Shaping a nanobody against a heavy-metal chelation domain-containing protein

An arginine projecting from a helix was the most distinctive residue of this site, engaging both the backbone and the side chains of a nanobody's CDR3 loop. It belonged to the target, a heavy-metal chelation domain-containing protein from Thermodesulfobacteriota. Every structure here was predicted, and every verdict on binding was computed from those structures rather than measured.

Target sequence: MTRRTAEPDGMFGRLQARLDVRLAAAGHRDVGVRVETAPERWPGIACLGPVPARFVLRARVGEAEGFCVSPLAVRYEGPLGDLARRPAEVPAERARLLAAINAYLAWRRELVVAPRLCSVAGTAACAAQFAERYGPGGGPPCACLVGTHSCLYEALSTVRPLICLGERSALTDLPEAVGRCRTVLVGAGGLVQGVWDRVGPRLAPGTRVVAYGVGIAGAARLLGWEHHCPEA

Starting nanobody: QVQLVESGGGLVQAGGSLRLSCVVSGSTISNNDMGWYRQAPGKQRELVAAIDSEGITAYVDSVKGRFTISKDNAKKTVYLQMNSLKPEDTADYFCNLDEMGPGSREVWGQGTQVTVSS

Folding the sequences together gives this model.
């Protein structure tokens, strides 16, 4: 029986498998990780749009840290191997896993992006740099944003047509919308909320995908995705 | 389209050896992660061994020292040498290719049965 159906092996199943292979290869399944809600406010959270309470998760592996925004406060303390093999079925569990991946890969010195929380001004500046890089003359006339990012949407929409694909985008609309976009920008929210599982299989060949921000950095590394964080 | 064709399974006495092969068509294996997984009746599929694009290998503890994963990039083939087989190794063995990059997919073979009799 093959596992090629789209439902059983979503993005997070692939991420968990890749993490577990890395842990087994290095003998790190028993390395501890602690994930908790960071006490710091993230000023850039305003760019993620008006949603019910948002939390910044901080993961630690040794002295290394990793962050991801979550819709709910969650925690974990224990072996990385156990977290890698535990299904991540809801957004908060997915955000926890992303934070842990970020901390582990930072601990391994495999990430170039320093773990930090951007200011409001820094987040807006990053969005403007994205608009400059991916705006006029940057490729096809349409780009897709996967996940919610109001600052990036605002910056890019002044310079090119955009399609935004969120958690409520209808599946019947996705094939045509995705087929028109040859540049796709995706943040951690697009993975956490399950939007990517609906978008990725429908990409046209040659579509450029760019992961944005610090929350997705570790996943992008594990998946071989282009990652851009202008302040890195 | 990417396809994986496994071979080498069968019935073997405890203490014996088998070599599984997985031939890949429609892709290269040099830039992708490859692995062997197994599933015993009533159990979840589990990692057995993996080899990444850089040749780094991983094994689960229960097979370390007994099993060896390797690849031949020119032949597009991944191998699993299984020595000192135990009845606990009885399972369906599946080859896996996990393509890198956006829009890529995970591809599985059909599986090959390994039965280790005592």

Residues are numbered sequentially along each chain, not by an antibody scheme. The arginine was target Arg14, which, like nearby Arg18, formed a salt bridge with binder Asp98. Further along that helix, target Val21, Ala24 and Ala25 offered a nonpolar surface to CDR2 and the framework. The tip of CDR3 reached another nonpolar patch, made of target Val209, Leu223 and Trp225. The starting nanobody served as the first running best.

Step 1. Changing glycine 101 to leucine in CDR3 gave a poorer predicted binder. Gly101 had made a backbone-to-backbone hydrogen bond with target Leu223, whereas the variant could not be placed reliably on the target. Glycine allows close approaches and backbone angles that leucine resists, which may have mattered here.

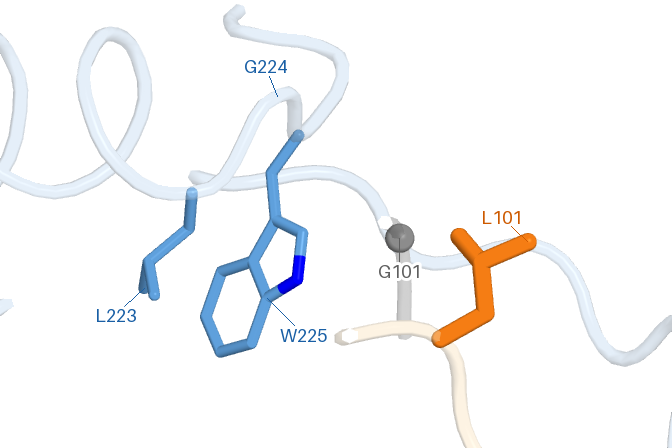
Glycine 101 to leucine, with the old residue in gray, the new side chain in orange and target Leu223, Gly224 and Trp225 in blue. Throughout, dashed lines are the polar contacts of just the one model drawn; the discussion ignores those that don't recur across predictions.

Step 2. Two CDR3 substitutions, aspartate 98 to proline and proline 102 to methionine, were together predicted to diminish binding. Asp98 had paired with target Arg14 and Arg18, and Pro102 had rested against target Val209 and Trp225. No dependable binding mode remained. The pair removed a complementary charge and changed where the loop was rigid, but neither substitution could be blamed individually.

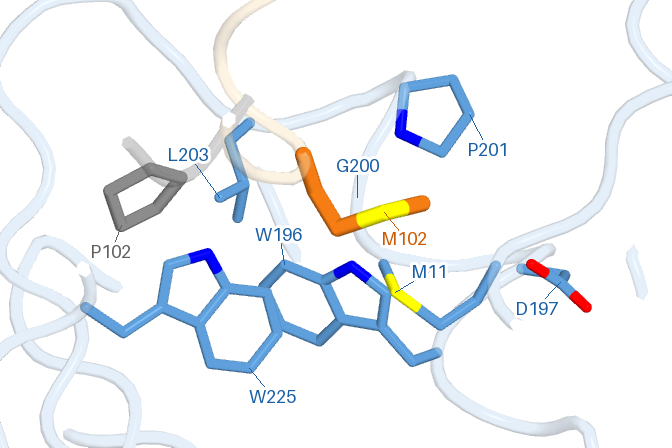
Proline 102 to methionine, with the variant overlaid on the earlier design's pose, near target residues including Met11, Trp196 and Trp225.

Step 3. Predicted affinity was lower after changing methionine 100 to tryptophan in CDR3. The methionine had lain against target Leu223, and with tryptophan the arrangement of the complex became uncertain. A broad, rigid ring perhaps fitted poorly where a slender, flexible chain had been.

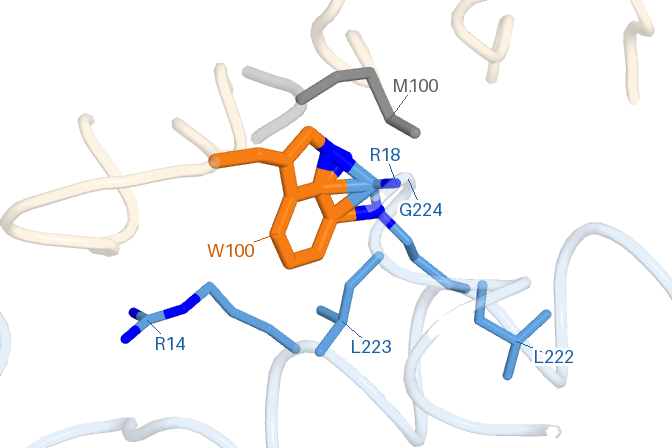
Methionine 100 to tryptophan, shown with target Arg14, Arg18 and Leu222 to Gly224.

Step 4. Shortening glutamate 99 to aspartate in CDR3 made a poorer predicted binder. Glu99 had hydrogen-bonded through its backbone to target Arg14 and Arg18, and the variant had no trustworthy placement. Aspartate keeps both the charge and the backbone atoms, so the contacts did not explain the loss, although a change in loop shape was possible.

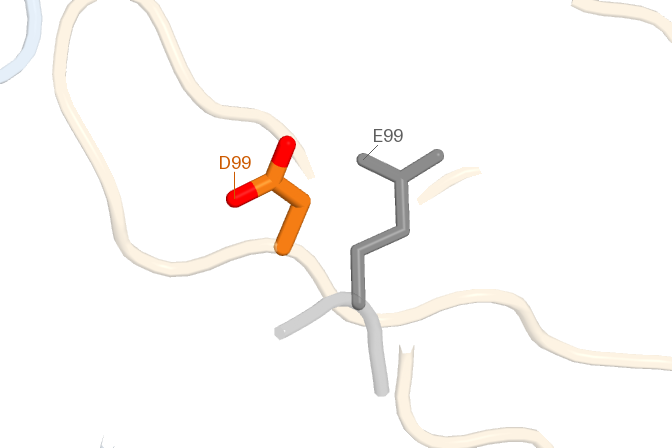
Glutamate 99 to aspartate, with no target residue close enough to be drawn.

Step 5. The substitution of alanine 50 to leucine in CDR2 was predicted to diminish binding. The alanine had sat against target Val21, while the leucine variant found no clear seat on the target. Both residues are nonpolar, so lack of room was the likelier problem.

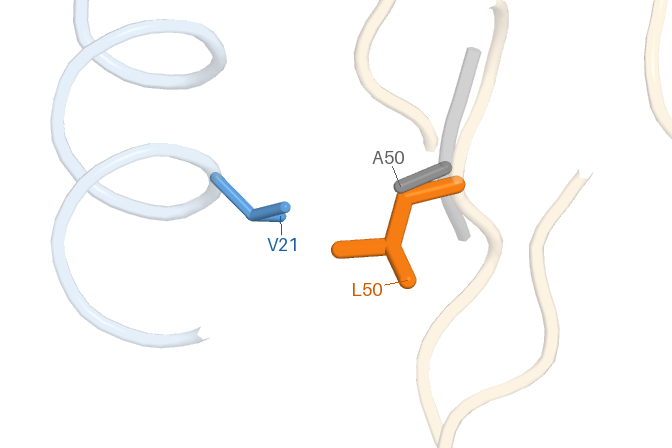
Alanine 50 to leucine, beside target Val21.

Step 6. Changing methionine 100 to isoleucine left predicted affinity lower. The model was too uncertain to show whether the contact with target Leu223 survived. Isoleucine is hydrophobic and similar in size to methionine, but it branches next to the backbone, which suggested that shape mattered here as well as greasiness.

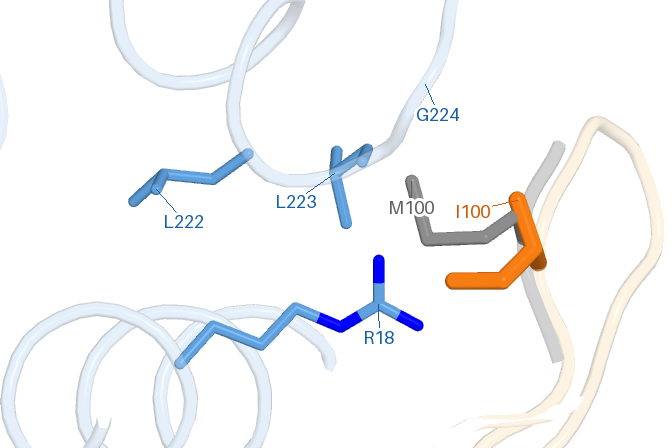
Methionine 100 to isoleucine, shown with target Arg18, Leu222, Leu223 and Gly224.

Step 7. With alanine 58 changed to arginine in CDR2, the nanobody was a poorer predicted binder. Ala58 had nestled against target Ala24 and Ala25, and the variant lacked a well-defined position. Contact between alanines brings the chains close together, probably leaving little space for a long, charged side chain.

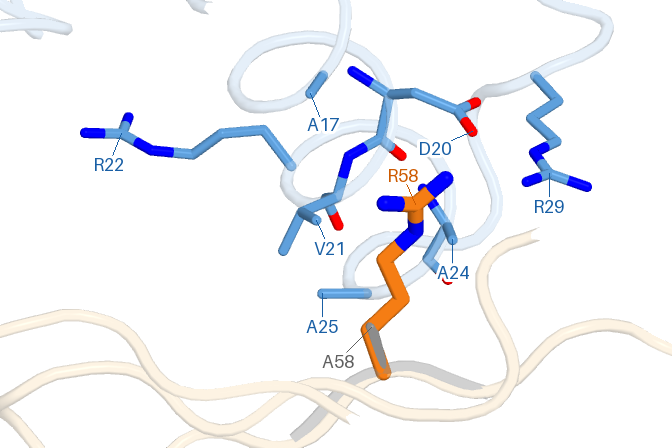
Alanine 58 to arginine, with the variant overlaid on the earlier design's pose, near target residues including Asp20, Val21, Ala24 and Ala25.

Step 8. Converting methionine 100 to arginine was predicted to diminish binding. A positive charge replaced the nonpolar partner of target Leu223, and no reliable complex emerged. Repulsion from the target's arginines may have contributed, but uncharged tryptophan and isoleucine had also lost ground. The simplest reading of all three was a preference for a flexible, unbranched, nonpolar chain.

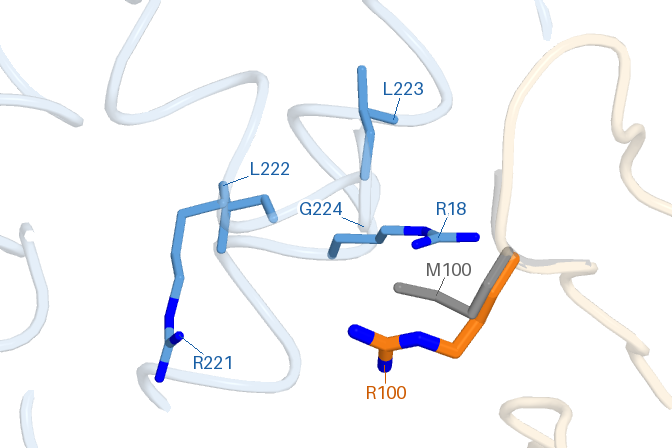
Methionine 100 to arginine, shown with target Arg18 and Arg221 to Gly224.

Step 9. Trimming isoleucine 29 to valine in CDR1 produced a far better predicted binder. Neither residue kept a consistent contact with the target. The only new feature was binder Arg45 coming near target Arg4, a meeting of like charges that would hardly help. The contacts therefore did not account for the gain, which may have arisen indirectly through the nanobody's own packing. This variant became the running best, and Val29 was carried forward.

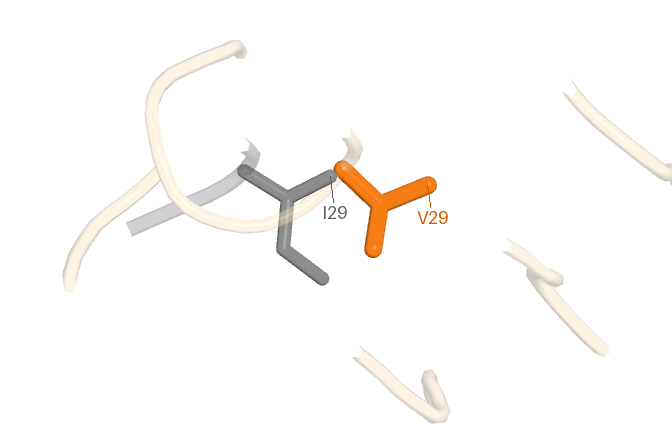
Isoleucine 29 to valine, with no target residue near enough to appear.

Step 10. Predicted affinity was far lower after changing alanine 58 to tyrosine in the new running best. The close fit against target Ala24 and Ala25 gave way to a complex that could not be modelled with confidence. Arginine and tyrosine differ in charge but are both large, so bulk was the most plausible shared cause.

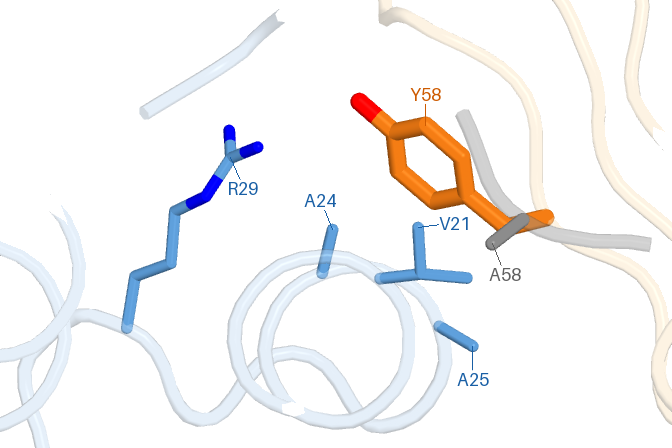
Alanine 58 to tyrosine, among target Val21, Ala24, Ala25 and Arg29.

Step 11. Combining threonine 57 to isoleucine in CDR2 with serine 104 to aspartate in CDR3 yielded a poorer predicted binder. Position 57 only grazed target Ala25 in either form. Asp104 kept the backbone hydrogen bond to target Arg14 but lost the one from the serine side chain, and formed no salt bridge in exchange. Elsewhere, binder Glu54 gained a salt bridge with target Arg221. This step alone could not separate the two substitutions, and the running best stood.

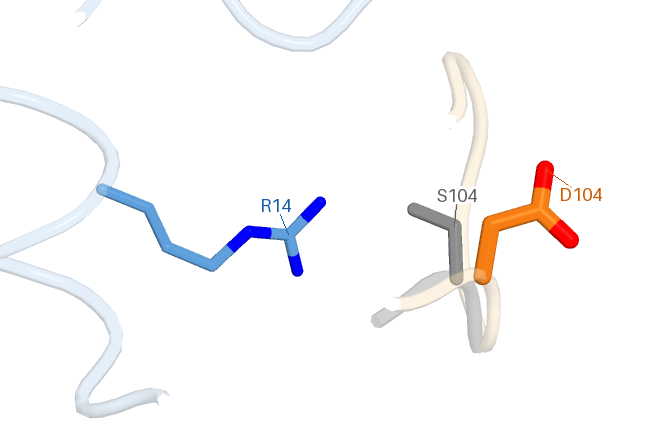
Serine 104 to aspartate, beside target Arg14.

Step 12. Changing glutamate 106 to phenylalanine in CDR3 left predicted affinity about the same. Glu106 had leaned on target Asp9 and Arg14 and hydrogen-bonded to the Asp9 backbone, at the price of bringing negative charges together. Phe106 instead lay against target Arg14 and Ala17. Binder Val60 gained contact with target Arg29, binder Arg45 moved away from target Arg4, and binder Met100 lost touch with target Leu223. Gains and losses seemed to cancel, and the substitution was not kept.

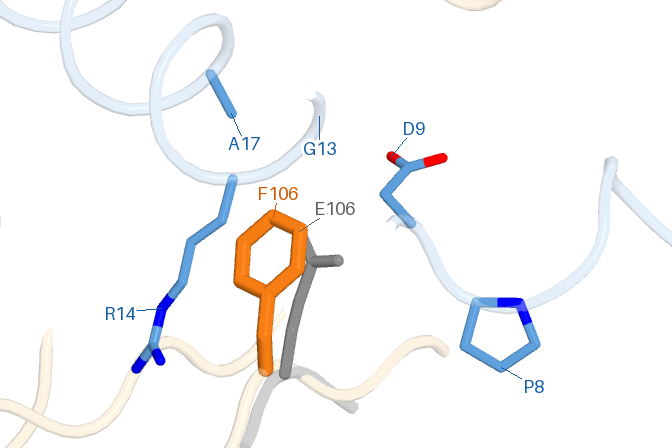
Glutamate 106 to phenylalanine, shown with target Pro8, Asp9, Gly13, Arg14 and Ala17.

Step 13. Two CDR3 substitutions, serine 104 to glycine and arginine 105 to isoleucine, were together predicted to boost binding. Gly104 retained the backbone hydrogen bond to target Arg14, so the serine hydroxyl was dispensable in this setting. Arg105 had brushed target Pro8 and Arg14, and Ile105 brushed only Arg14. Binder Pro102 now also reached target Trp196, while binder Arg45 no longer sat near target Arg4. Glycine may have let the loop settle, and removing a positive charge may have suited this arginine-rich surface, but their effects were not separated. Both entered the running best.

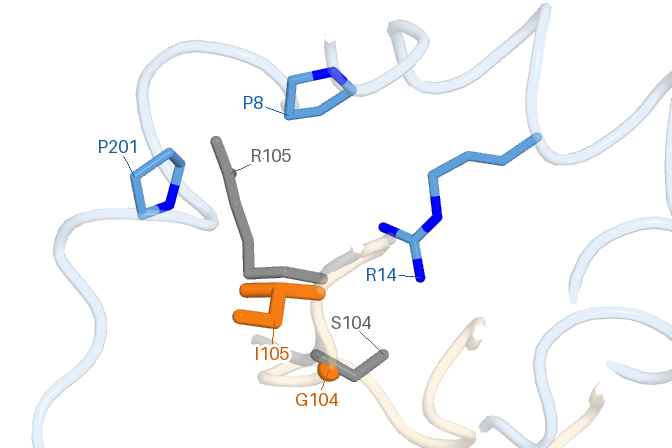
Serine 104 to glycine and arginine 105 to isoleucine, shown with target Pro8, Arg14 and Pro201.

Step 14. Predicted affinity was higher when threonine 57 to isoleucine was introduced alone. The residue still made only glancing contact with target Ala25, but binder Glu54 gained a salt bridge with target Arg22, perhaps through a small shift in CDR2. The result pointed to Asp104 as the likelier liability in step 11, although the backgrounds differed. Ile57 was kept.

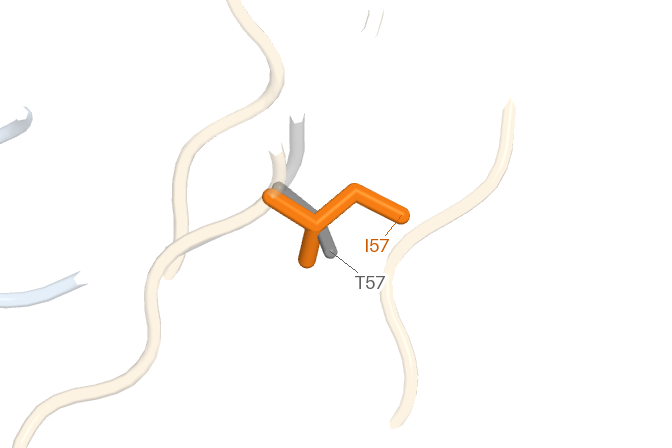
Threonine 57 to isoleucine, with no target residue within drawing range.

The best design overall came from step 14 and carried Val29, Ile57, Gly104 and Ile105. It was a far better predicted binder than the starting nanobody, and its interface was modelled with confidence.

Final nanobody: QVQLVESGGGLVQAGGSLRLSCVVSGSTVSNNDMGWYRQAPGKQRELVAAIDSEGIIAYVDSVKGRFTISKDNAKKTVYLQMNSLKPEDTADYFCNLDEMGPGGIEVWGQGTQVTVSS

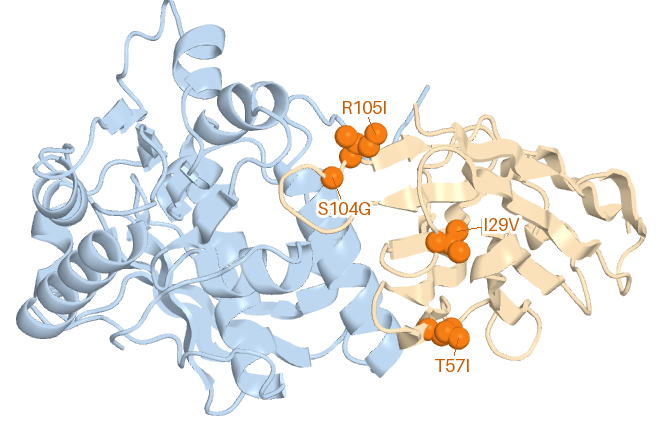
The whole final complex, with the target in pale blue, the binder in pale orange and the side chains that differ from the start as orange spheres.

Against this target, the predictions favored a binder that met the arginines with well-placed acids and backbone hydrogen bonds. In the final model, binder Asp98 paired with target Arg14 and Arg18, binder Asp33 with target Arg18, and binder Glu54 with target Arg22 and Arg221. The backbones of binder Asp98, Glu99 and Gly104 helped hold the Arg14 and Arg18 pair. Negative charge alone was not enough, since variants with aspartate at binder position 99 or 104 fared worse, while position 106 accepted either glutamate or phenylalanine.

On the nonpolar patches, the predictions favored a close fit over added bulk. Binder Leu47, Ala50 and Ala58 covered the target helix around Val21, and both alanines were best left small. At the CDR3 tip, the preferred arrangement placed flexible Met100 and the backbone of Gly101 against target Leu223, with binder Pro102 against target Trp196, Val209 and Trp225. Around this core, the favored binder residues were valine at 29, isoleucine at 57, and glycine at 104 together with isoleucine at 105. The changes to avoid, by these predictions, were larger side chains at binder positions 50, 58 and 101, a branched, aromatic or positively charged residue at 100, and proline at 98 combined with methionine at 102.